# Antibody variants against an Actinomycetes helix-turn-helix domain-containing protein

Target sequence, whose residues appear below without a prefix: MDYLTTNEVAERYRTSPGTVRYWRHIGYGPKSVKAGRRVLYPAAEITKFDEQLAGQQTKGGGGRAA

Starting Fv, with heavy (H:) and light (L:) chains each numbered sequentially: VH: QVQLVQSGAEVKKPGSSVKVSCKASGGNFSDYIIHWVRQAPGQGLEWMGGIIPIRGVTDYNQRFKGRVTITADESTSTAYMELSSLRSEDTAVYYCARPAQSFEDDLILAYWGQGTLVTVSS VL: DIVMTQTPLSLSVTPGQPASISCRSSQSLLDSDGRTYLHWYLQKPGQSPQLLIYFLSNRASGVPDRFSGSGSGTDFTLKISRVEAEDVGVYYCMQTRQAPYTFGQGTKLEIK

All structures and binding effects here were predicted by computation, and none was measured.

## 1. H:D31Y and L:D31Q

The calculation strongly disfavored H:D31Y with L:D31Q. In CDR-H1, H:Asp31 had hydrogen-bonded to the target's Gln56 and Arg64, while L:Asp31 in CDR-L1 had formed a salt bridge with Arg21. The mutant removed both negative charges beside these arginines, but could not be placed reliably, leaving the cause uncertain. The starting Fv remained the working design.

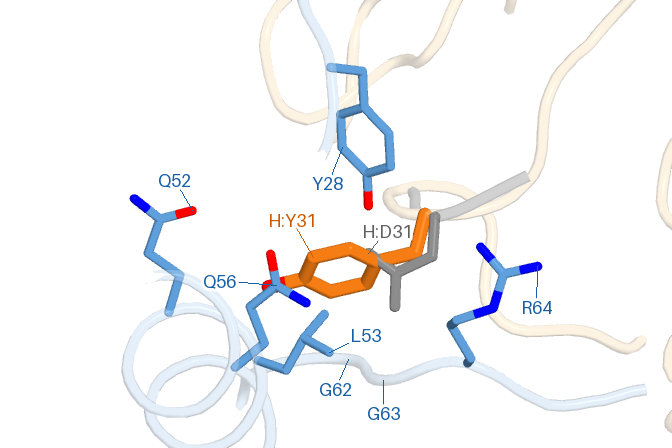
H:D31Y overlaid on the earlier pose near Gln56 and Arg64, with the old side chain gray, the new one orange and target residues blue. These views use one predicted model apiece and draw its polar contacts as dashes; the text follows the consensus of the predictions, so the two can differ.

## 2. H:N28T and H:I54D

With H:N28T and H:I54D the modelled interface improved greatly, and this mutant became the working design. In CDR-H1, H:Thr28 rested against Gly62 and Gly63, which asparagine had only grazed. In CDR-H2, H:Asp54 added a hydrogen bond to its neighbor Gln56 and contact with Tyr28. H:Asp31 also gained a salt bridge to Arg64. This comparison could not separate the two changes.

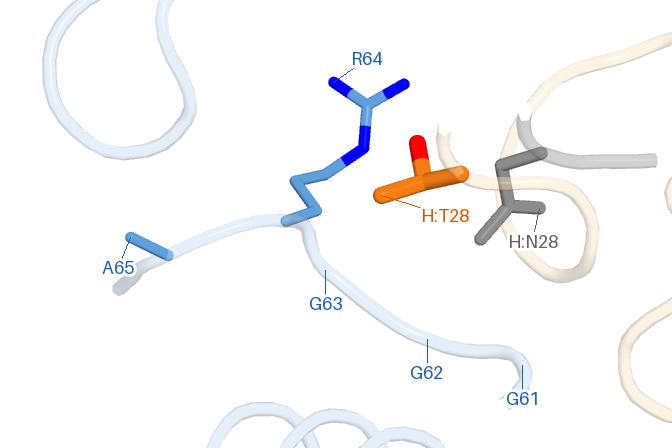
H:N28T beside target Gly62, Gly63 and Arg64.

## 3. H:I33V

The predicted effect of H:I33V was negative. Valine, one carbon smaller, still met Tyr22 from CDR-H1, but H:Asp59 lost its hydrogen bond to that tyrosine. The bulkier isoleucine, which was kept, may have held the ring in a better position.

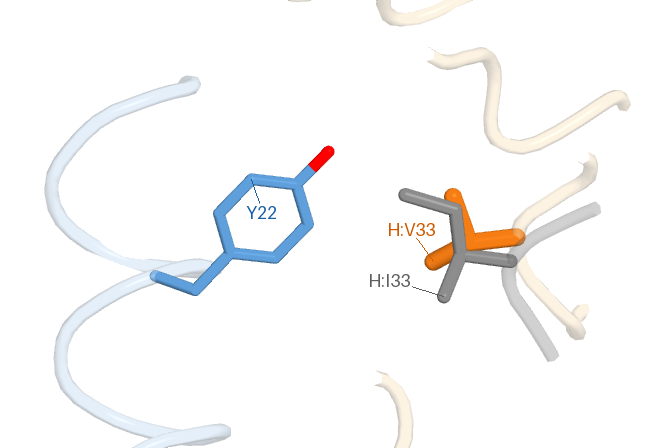
H:I33V beside target Tyr22.

## 4. H:I33M and H:E104T

Combining H:I33M and H:E104T made the modelled interface deteriorate sharply. H:Ile33 had lain against Tyr22, and H:Glu104 in CDR-H3 had made a salt bridge to Arg14 and a main-chain hydrogen bond with Ser16. No dependable complex emerged to show whether flexible methionine or short, neutral threonine was responsible.

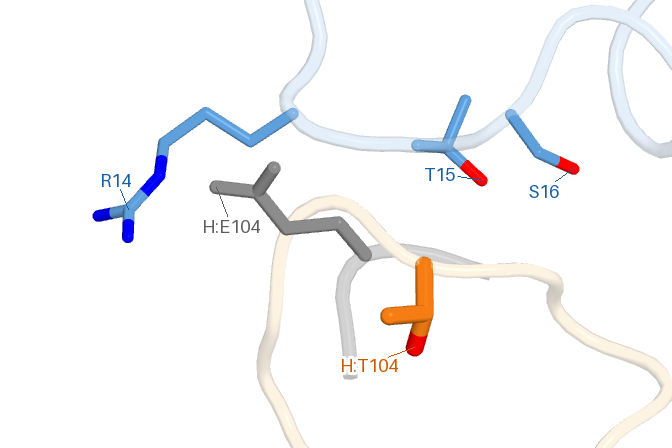
H:E104T overlaid on the earlier pose near target Arg14, Thr15 and Ser16.

## 5. L:S32Q and L:Y101F

L:S32Q with L:Y101F was favored by the calculation, and both entered the working design. Position L:32 in CDR-L1 made no lasting target contact before or after. In CDR-L3, L:Phe101 met Tyr22 as tyrosine had, suggesting that the ring sufficed without its hydroxyl. Elsewhere, H:Asp54 gained a hydrogen bond to Tyr28 and H:Glu104 lost its salt bridge. These contacts did not clearly explain the gain.

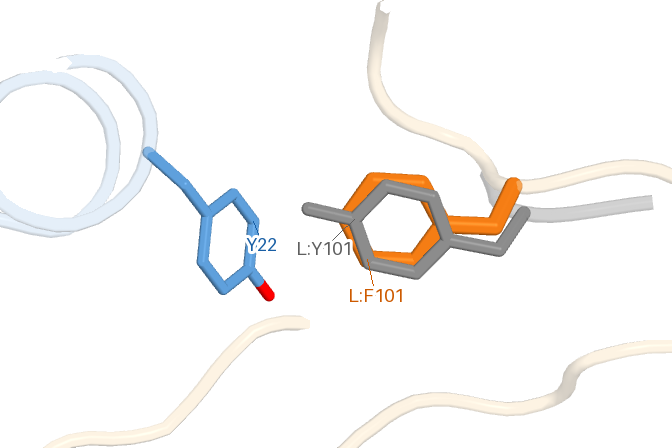
L:Y101F beside target Tyr22.

## 6. H:D54I

H:D54I, a return to the starting residue, had a positive predicted effect and was carried forward. Isoleucine gave up the hydrogen bonds to Tyr28 and Gln56 but stayed against both residues, perhaps avoiding the cost of stripping water from a carboxylate. By inference, mutant 2 owed its gain to H:N28T, although that change was never tested alone.

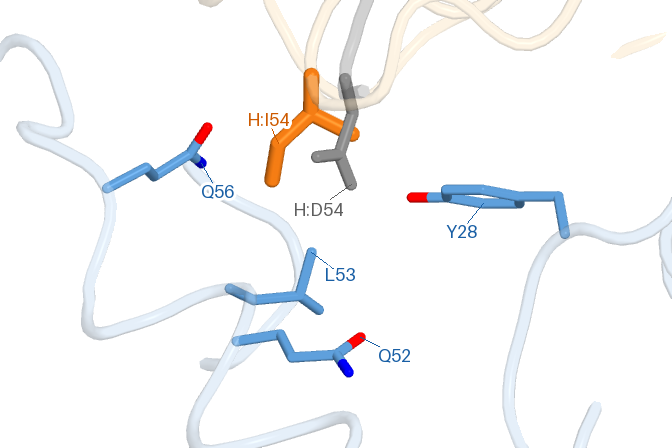
H:D54I near target Tyr28 and Gln56.

## 7. H:S30T and L:D31L

The calculation was essentially indifferent to H:S30T with L:D31L, and neither was kept. Position H:30 in CDR-H1 traded a glancing contact with Gln56 for equally faint ones with Gly62 and Gly63. L:Leu31 lay against Arg21, so nonpolar contact may have compensated for the lost salt bridge.

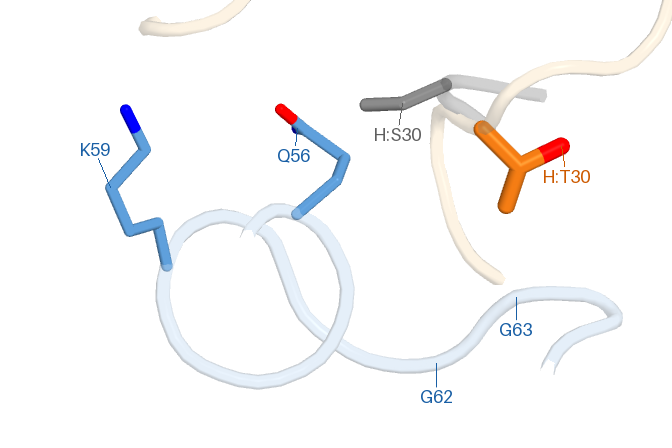
H:S30T near target Gln56, Gly62 and Gly63.

## 8. H:D105T

The modelled interface deteriorated with H:D105T. Threonine preserved this CDR-H3 position's hydrogen bonds to Ser16 and Thr19 but no longer fitted closely against Ser16. A neutral, branched side chain probably suited these hydroxyls less well than aspartate's carboxylate.

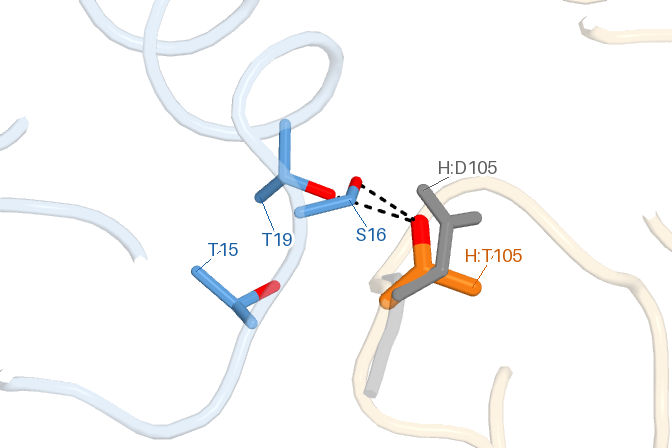
H:D105T near target Thr15, Ser16 and Thr19.

## 9. L:D33Y and L:Y37H

Together, L:D33Y and L:Y37H had a strongly negative predicted effect. In CDR-L1, L:Asp33 had touched Pro17, while L:Tyr37 had covered Gly18 and hydrogen-bonded to its backbone. The new tyrosine might have crowded the helix, or histidine might have fallen short of it, but the mutant's placement was too uncertain to tell.

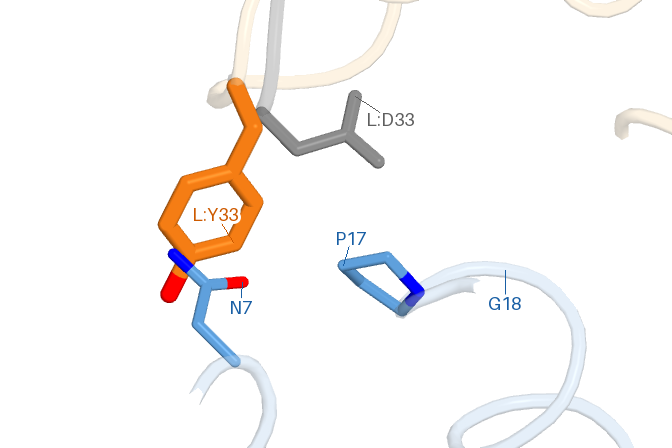
L:D33Y overlaid on the earlier pose near target Asn7, Pro17 and Gly18.

## 10. H:D106N

H:D106N was heavily disfavored by the calculation. In CDR-H3, H:Asp106 had formed a salt bridge with Arg64 and hydrogen bonds to Thr15 and, through its backbone, Thr19. Asparagine merely rested against Thr19, and the antibody shifted, losing CDR-H1 contacts with Gly62 and Arg64. Because the two side chains are nearly equal in size, the charged carboxylate was probably what mattered.

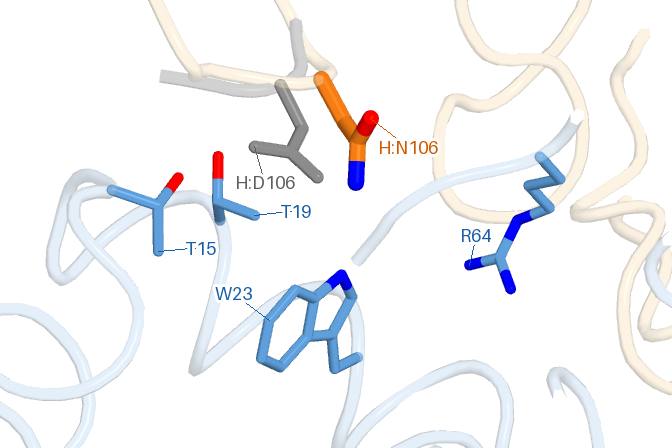
H:D106N among target Thr15, Thr19, Trp23 and Arg64.

## 11. L:D33E and L:Y37L

L:D33E with L:Y37L caused a large deterioration of the modelled interface. Glutamate lengthened the side chain that had met Pro17, and leucine lacked the hydroxyl to bond with the Gly18 backbone. No trustworthy pose resulted. As in mutant 9, both positions changed together, so neither could be blamed alone.

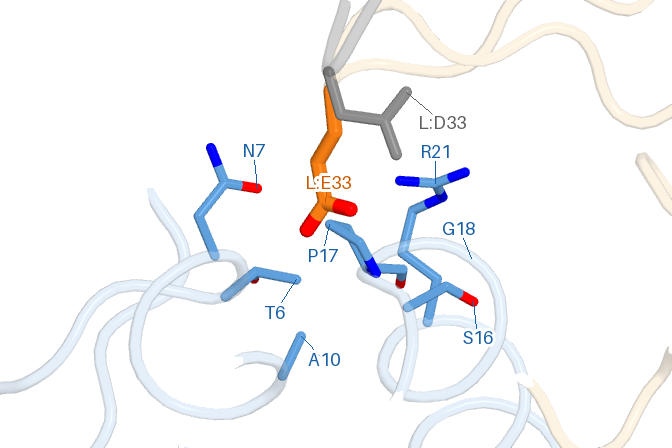
L:D33E overlaid on the earlier pose near target Pro17, Gly18 and Arg21.

## 12. H:D105E and L:D31E

The predicted effect of H:D105E with L:D31E was strongly negative. H:Glu105 still hydrogen-bonded to Ser16 and Thr19, and L:Glu31 still paired with Arg21. However, H:Glu104 lost its Thr15 contact and its main-chain bond with Ser16. Extra length at H:105 may have displaced the loop, though the light-chain change could also have contributed.

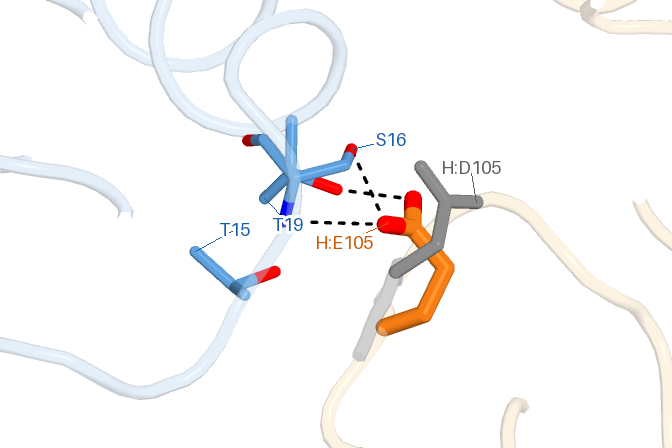
H:D105E near target Thr15, Ser16 and Thr19.

## 13. H:Y32D

The calculation disfavored H:Y32D by a wide margin. H:Tyr32 in CDR-H1 had lain against Arg64, whereas the mutant could not be positioned with confidence. Although aspartate complements arginine's charge, a broad aromatic surface apparently served better here.

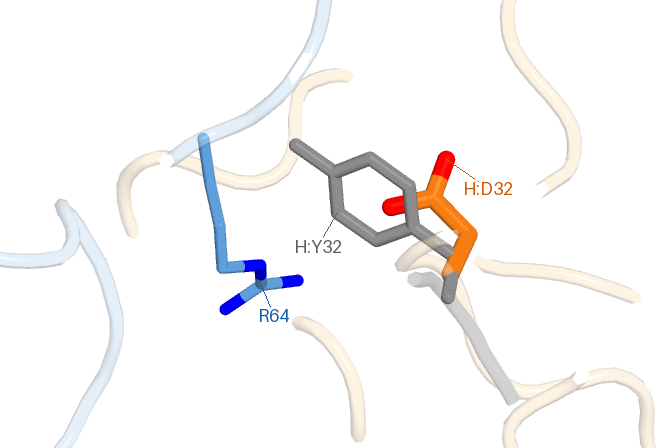
H:Y32D overlaid on the earlier pose beside target Arg64.

## 14. H:D31R and H:E104D

H:D31R with H:E104D had a roughly neutral predicted effect, leaving the working design unchanged. H:Arg31 gave up Arg64 and instead touched Leu53, hydrogen-bonding to its backbone. The shorter H:Asp104 lost Arg14 but kept Thr15 and the main-chain bond with Ser16. The new contacts may have offset the losses.

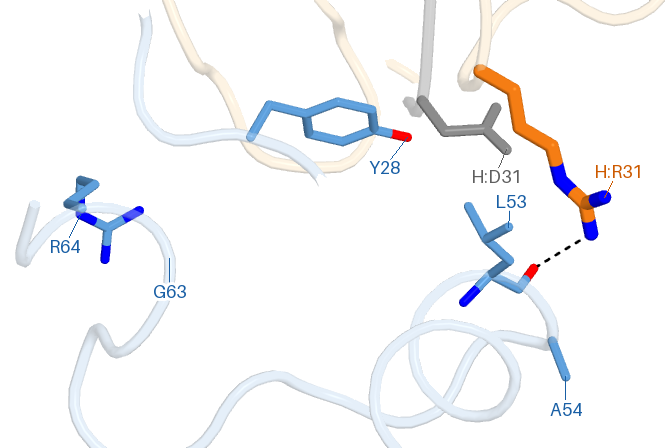
H:D31R near target Leu53 and Arg64.

## 15. H:Q101Y

After H:Q101Y the modelled interface was about as good as before, and the change was not adopted. Glutamine in CDR-H3 had only brushed Arg14 and Arg64. Tyrosine leaned on Arg14 and hydrogen-bonded to it, while H:Glu104 regained its Arg14 salt bridge but lost Thr15, possibly an even trade.

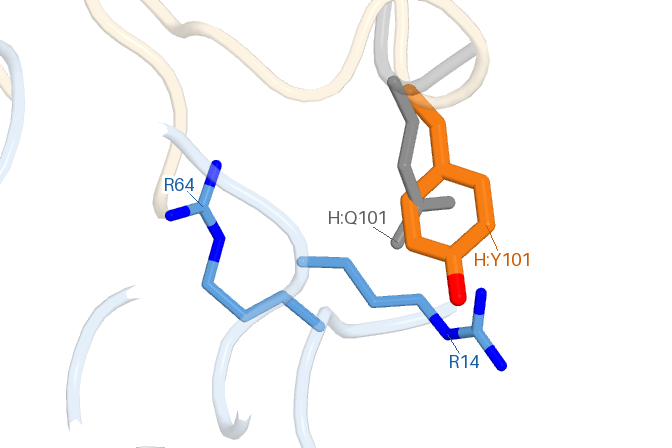
H:Q101Y near target Arg14 and Arg64.

## 16. H:Q101E

H:Q101E was neither clearly favored nor disfavored by the calculation, so glutamine stayed. Glutamate turned a faint contact with Arg14 into a salt bridge, but H:Asp31 lost its bridge to Arg64 and H:Glu104 lost Thr15. Again, a gain at Arg14 seemed to be cancelled nearby.

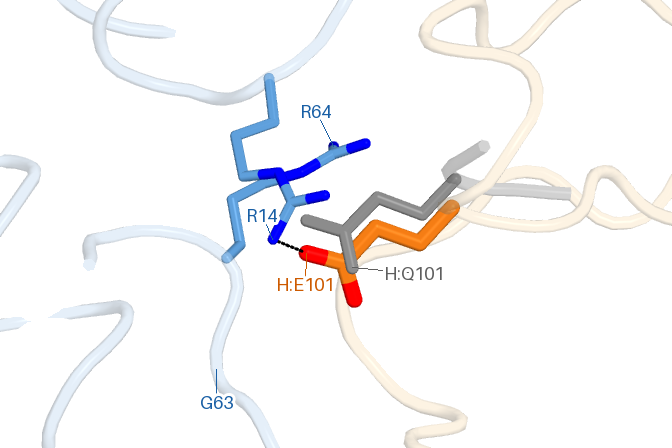
H:Q101E near target Arg14, Gly63 and Arg64.

## 17. H:D105L

With H:D105L the modelled interface deteriorated severely. Leucine's side chain could not hydrogen-bond to Ser16 or Thr19 and found no stable target contact. H:Glu104 also lost Arg14 and its main-chain bond with Ser16. This hydroxyl-rich patch appeared to need a polar partner.

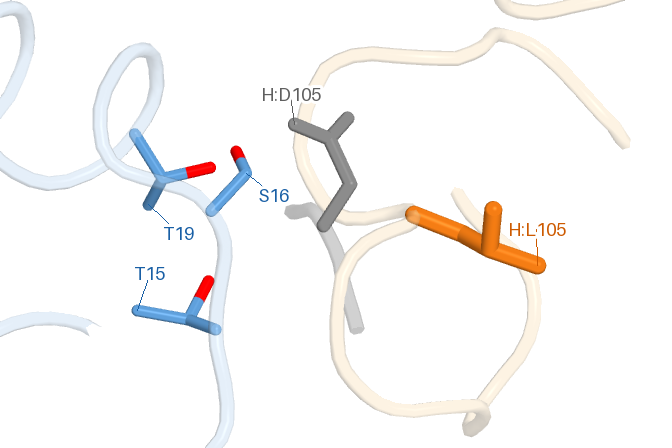
H:D105L near target Thr15, Ser16 and Thr19.

## The resulting design and the target's preferences

Mutant 6 was the best overall and was strongly favored by the calculation over the starting Fv. Its net changes were H:N28T, L:S32Q and L:Y101F.

Final sequence: VH: QVQLVQSGAEVKKPGSSVKVSCKASGGTFSDYIIHWVRQAPGQGLEWMGGIIPIRGVTDYNQRFKGRVTITADESTSTAYMELSSLRSEDTAVYYCARPAQSFEDDLILAYWGQGTLVTVSS VL: DIVMTQTPLSLSVTPGQPASISCRSSQSLLDQDGRTYLHWYLQKPGQSPQLLIYFLSNRASGVPDRFSGSGSGTDFTLKISRVEAEDVGVYYCMQTRQAPFTFGQGTKLEIK

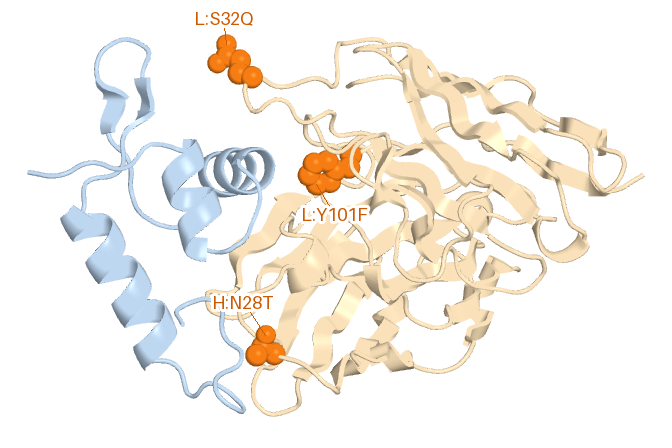
The final complex, with the target pale blue, the antibody pale orange and side chains that differ from the start as orange spheres.

The predictions favored short acidic side chains in CDR-H3: H:Asp105 facing Ser16 and Thr19, and H:Asp106 linking Thr15 with Arg64. They preferred aromatic H:Tyr32 against Arg64, and hydrophobic isoleucines at H:33 against Tyr22 and at H:54 against Tyr28 and Gln56. Support for H:Thr28 beside Gly62 and Gly63, L:Phe101 at Tyr22, and L:Asp33 with L:Tyr37 at Pro17 and Gly18 came from paired changes and was less specific.

Extra bonds from H:101 to Arg14 brought no predicted benefit. The changes to avoid, according to the calculation, were neutralizing H:Asp105 or H:Asp106, shortening H:Ile33, placing aspartate at H:32 or H:54, and replacing L:Asp33 and L:Tyr37 together. Even with charge preserved, lengthening both H:Asp105 and L:Asp31 was strongly disfavored, suggesting that this target needed suitable reach as well as suitable charge.